A histidine on one of the target's loops met the binder's second helix, between an aspartate and a tyrosine. The target was a Nudix hydrolase domain-containing protein from Selaginella moellendorffii, possibly just one domain of it, and the binder was a 70-residue minibinder. All structures and binding changes here were computed, not measured at the bench.

Target sequence: MGAENRYNAQGQRMVAGCIPYRREKDSDTVEILMVRSQNGHNIVFPKGGWEVDESVQDAAIREAQEEAGVHGHVRDELGVWIFHKRSHQQWETNPDGACEVHMFLLEVTQELDTWPEQHRGRVWIDLNEIEKITLERCHHNWMREALGIFIQKQTSSSLIAEASPNEPRHTLSFNASVRCRL

Starting binder: GYEKYTIEELFAILEANIDTAPPAELQKIFDQLYTMLDDKYDSGKLTPEQREIRIRLNQLYEEHMGDDDN

At the start, binder helix 2 lay against target H41 and R137, helix 3 ran past N42 and the stretch from L135 to N141, and the acidic tail reached K47 and F83 to K85. Each mutant was compared with the incumbent, the best design so far.

## Mutant 1: N58Y

N58Y in the binder was expected to lower affinity for the target sharply. On helix 3, N58 had hydrogen-bonded to target N42 and the backbone of E136 while packing against H139. With tyrosine, the binder could not be placed reliably. The ring was probably too bulky for a spot suited to a small amide.

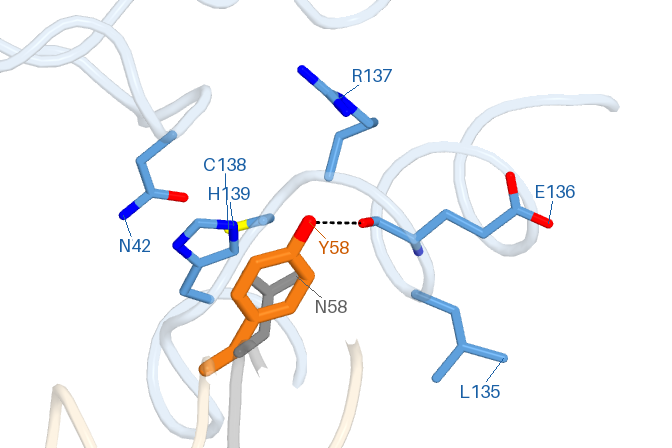
Binder N58Y near target N42, E136 and H139, with the old side chain gray, the new one orange and target residues blue. Dashes in these pictures mark polar contacts in a single prediction; some don't hold up in repeat predictions, and the text doesn't count them.

## Mutant 2: D42E

In the prediction, D42E appeared neutral for binding. Neither acid at this helix 2 position held a consistent contact with the target, and binder D69 stopped packing against target S37. Keeping the charge may have made the extra length tolerable. The starting design stayed.

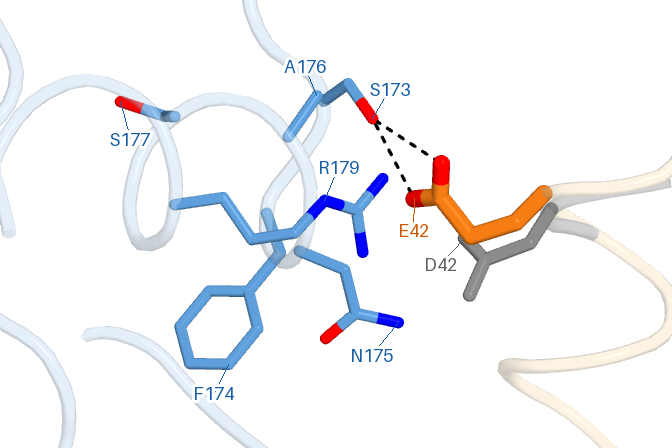
Binder D42E with target S173 to S177 and R179.

## Mutant 3: D38N

The binder with D38N was a stronger predicted hit than the incumbent. On helix 2, D38 had formed a salt bridge with target R137, whereas N38 hydrogen-bonded to the backbone of target H41. An amide can donate a hydrogen bond where a carboxylate cannot, which may have outweighed losing both the salt bridge and binder N58's bond to target N42. D38N was carried forward.

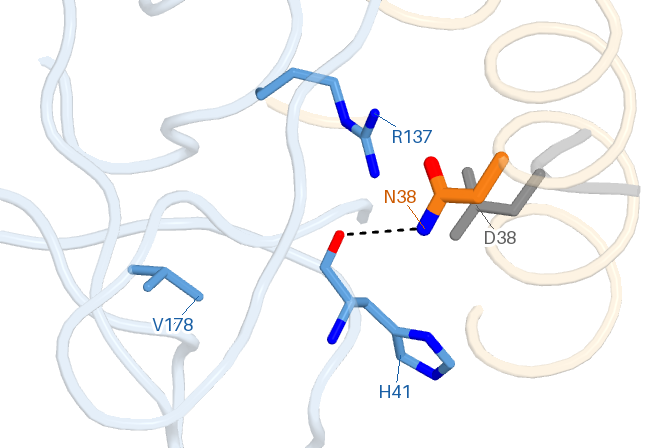
Binder D38N with target H41 and R137.

## Mutant 4: D31E

D31E was expected to reduce affinity greatly. Glutamate kept this helix 2 position's hydrogen bond to target H41 and added packing against it. However, binder N38, R54 and H64 lost hydrogen bonds involving the target's H41, E136 and R86, respectively. The longer side chain may have shifted the binder, with new packing elsewhere failing to compensate.

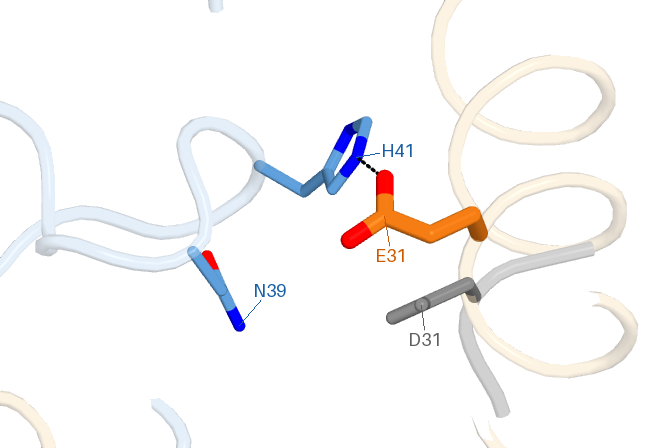
Binder D31E with target N39 and H41.

## Mutant 5: D42L

As modelled, D42L appeared to compromise binding severely. In the incumbent, D42 only grazed target R137, and leucine merely brushed L182. Binder R54 lost its hydrogen bond to target N42, while binder D69 gained a salt bridge with K47. Such light contacts explained little, though removing an acid near an arginine may have been costly.

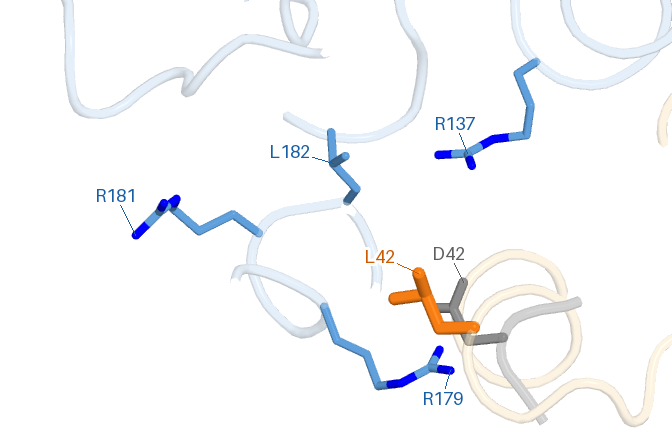
Binder D42L with target R137, R179, R181 and L182.

## Mutant 6: D42M

The D42M mutant was a much weaker predicted hit than the incumbent. Methionine exchanged the faint contact with target R137 for packing against R181. Both hydrophobic replacements had fared badly, while glutamate had been tolerated in the starting design, suggesting that negative charge mattered here.

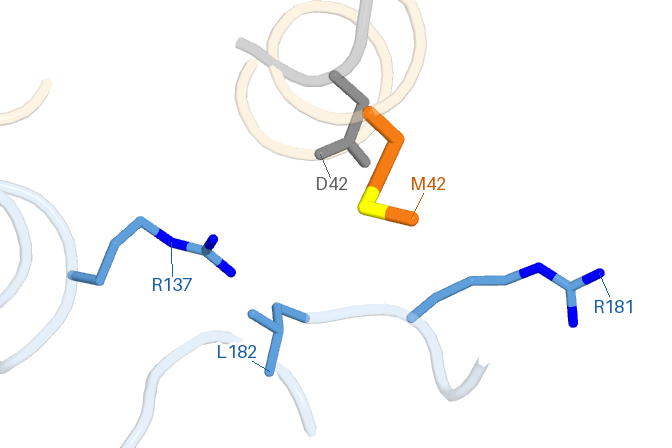
Binder D42M with target R137, R181 and L182.

## Mutant 7: D31L

D31L was expected to cut affinity steeply. Leucine could not make the aspartate's hydrogen bond to target H41, and no dependable binding arrangement emerged. Taken with D31E, this suggested that the position needed both a polar tip and a short reach.

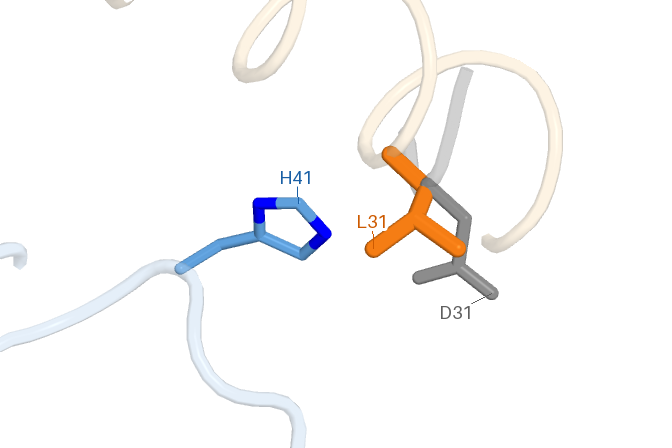
Binder D31L with target H41.

## Mutant 8: Y61W

By computation, Y61W appeared to weaken binding considerably. On helix 3, Y61 had packed against target H139 and hydrogen-bonded to N39. Tryptophan kept only the packing, while binder R54 gained packing against target E136. The missing hydroxyl or the larger ring could have been responsible, and this mutant did not separate them.

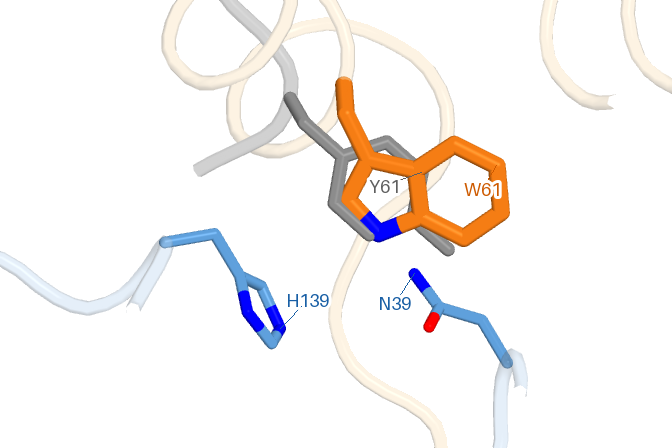
Binder Y61W with target N39 and H139.

## Mutant 9: N38E

With N38E, the binder was a far weaker predicted hit than the incumbent. Glutamate restored a salt bridge to target R137 but gave up the hydrogen bond to the target's H41 backbone. Binder Y41 also stopped packing against R137, and binder Y61 lost its bond to target N39. Both acids had now trailed asparagine, so the backbone bond seemed more valuable than charge pairing here.

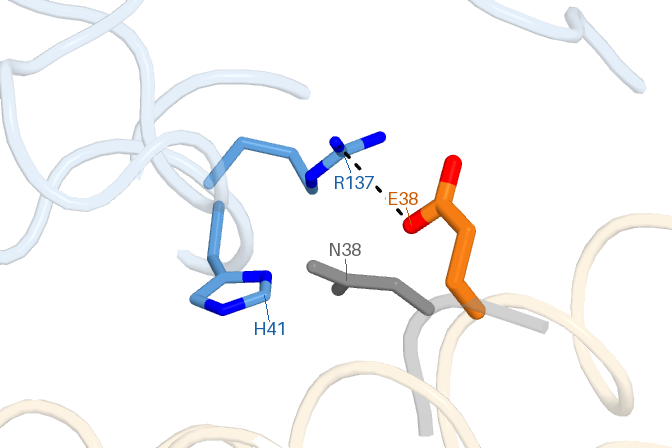
Binder N38E with target H41 and R137.

## Mutant 10: D67P

D67P was expected to lower affinity. In the binder's tail, D67 had formed a salt bridge with target K47, packed against F83 and H140, and bonded backbone to backbone with H84. Proline only packed against target F83 and K85, and binder H64 lost its backbone bond to R86. Lacking both a charge and a backbone NH, proline was probably ill suited to this strand edge.

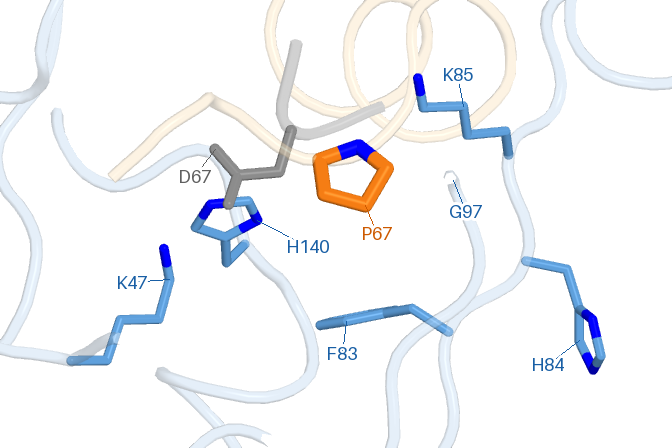
Binder D67P with target K47, F83, H84, K85 and H140.

## Mutant 11: D68Y

In the model, D68Y appeared to impair binding. This tail aspartate had made no lasting contact, while tyrosine packed against target R86. The added contact did not explain the decline, though losing negative charge near a basic loop might have.

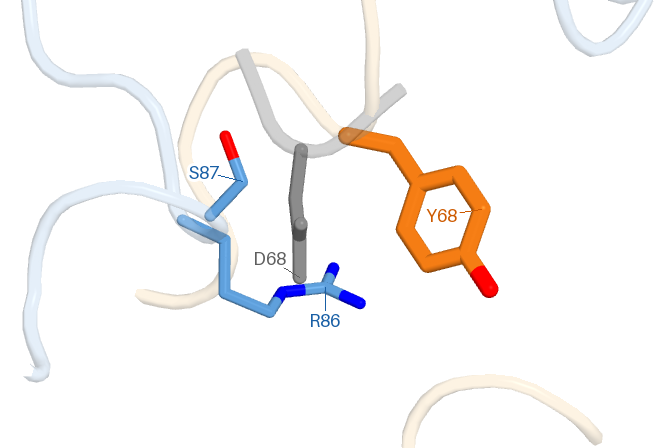
Binder D68Y with target R86 and S87.

## Mutant 12: Y34S

Y34S gave a much weaker predicted hit than the incumbent. On helix 2, Y34 had packed against target H41, and with serine the complex had no trustworthy arrangement. Serine was presumably too small to replace the ring's surface against the histidine.

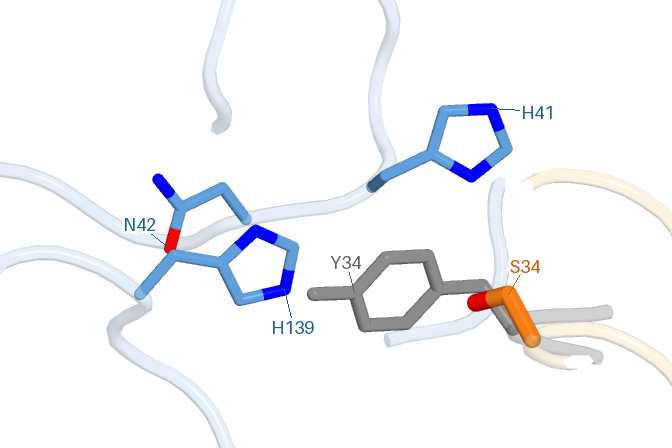
Binder Y34S with target H41, N42 and H139.

## Mutant 13: T35D

T35D was expected to raise affinity for the target. Threonine and aspartate alike only skimmed target H41 from helix 2. Elsewhere, binder Y41 gained a hydrogen bond to target E136, and binder N58 recovered its bond to target N42. The benefit may therefore have been indirect, through a small change in seating. T35D joined D38N in the incumbent.

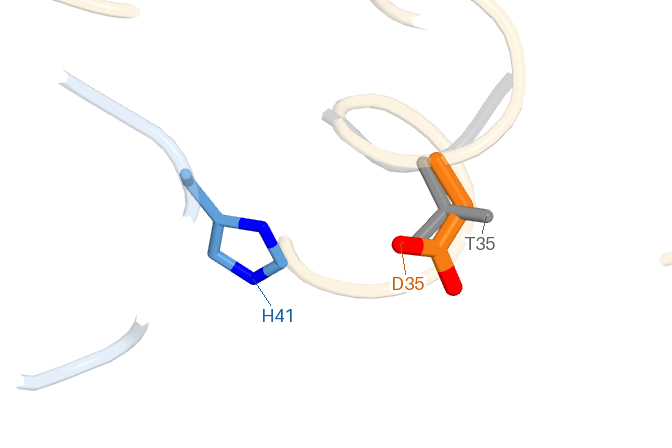
Binder T35D with target H41.

## Mutant 14: N38H

According to the prediction, N38H appeared to compromise binding heavily. Histidine abandoned the target's H41 backbone to pack against R181 and hydrogen-bond to the backbone of L182. Binder D35 gained a salt bridge with target R181, but binder Y41 lost its hold on E136, and binder D42 lost a salt bridge it had by then formed with R137. Contacts with the target's C-terminal end seemed a poor trade for those at the main site.

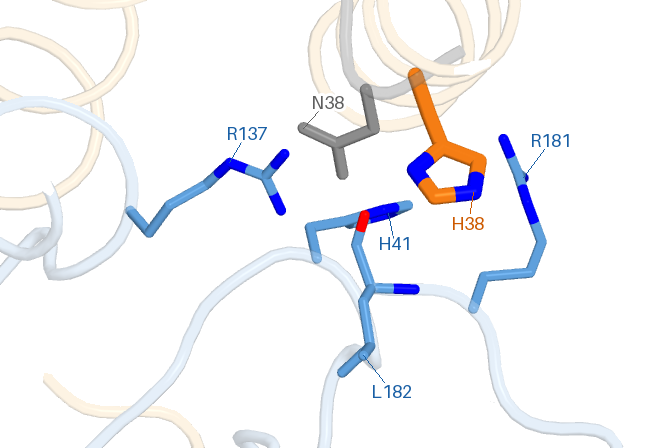
Binder N38H with target H41, R137, R181 and L182.

## Mutant 15: R54L

The binder with R54L was a stronger predicted hit than the incumbent. On helix 3, R54 had hydrogen-bonded to target N42 and the backbones of H41 and E136, but it sat close to the like charge of R137. Leucine simply packed against E136. Binder N38 gained packing and a hydrogen bond with target R137, and binder Y34 gained packing with target N42, although binder Y61 lost its bond to N39. Relief of repulsion plausibly outweighed the lost hydrogen bonds, and R54L was kept.

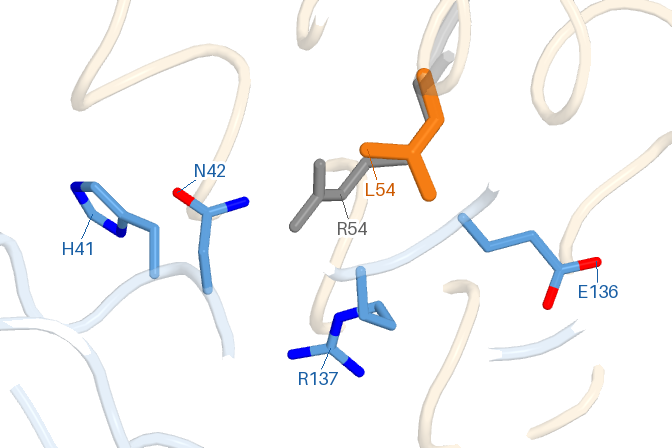
Binder R54L with target H41, N42, E136 and R137.

## What the target wanted

The best design combined T35D, D38N and R54L. It was predicted to bind far better than the start, with a confidently modelled interface.

Final binder: GYEKYTIEELFAILEANIDTAPPAELQKIFDQLYDMLNDKYDSGKLTPEQREILIRLNQLYEEHMGDDDN

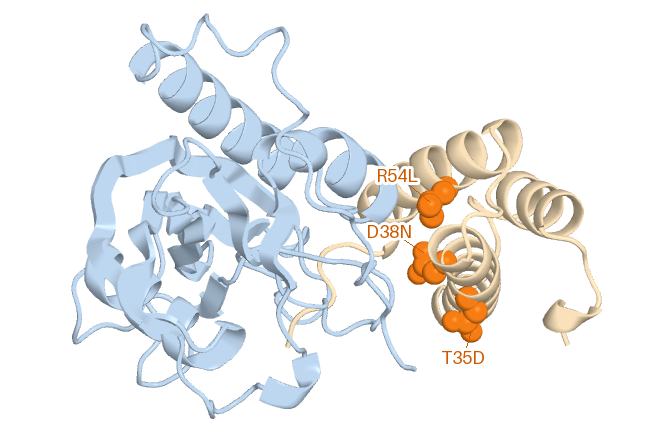
The final complex, with the target pale blue, the binder pale orange and side chains that differ from the start as orange spheres.

Around target H41, the predictions favored a short acid at binder position 31, an aromatic ring at 34, aspartate at 35 and asparagine at 38. Near target R137, they favored an acid at binder 42 and leucine over arginine at 54. Along target H139, they favored the small amide of binder N58 and tyrosine over tryptophan at 61. The tail did best with aspartates at 67 and 68, with D67 pairing with target K47. Binder Y41, R51, I55, E62 and D69 also carried the interface but were never varied.

The predictions argued against extra length or a nonpolar group at binder 31, a small residue at 34, acids or histidine at 38, hydrophobic residues at 42, larger side chains at 58 and 61, and stripping charge from the tail. Overall, they favored close fit around target H41 and no competing positive charge beside target R137.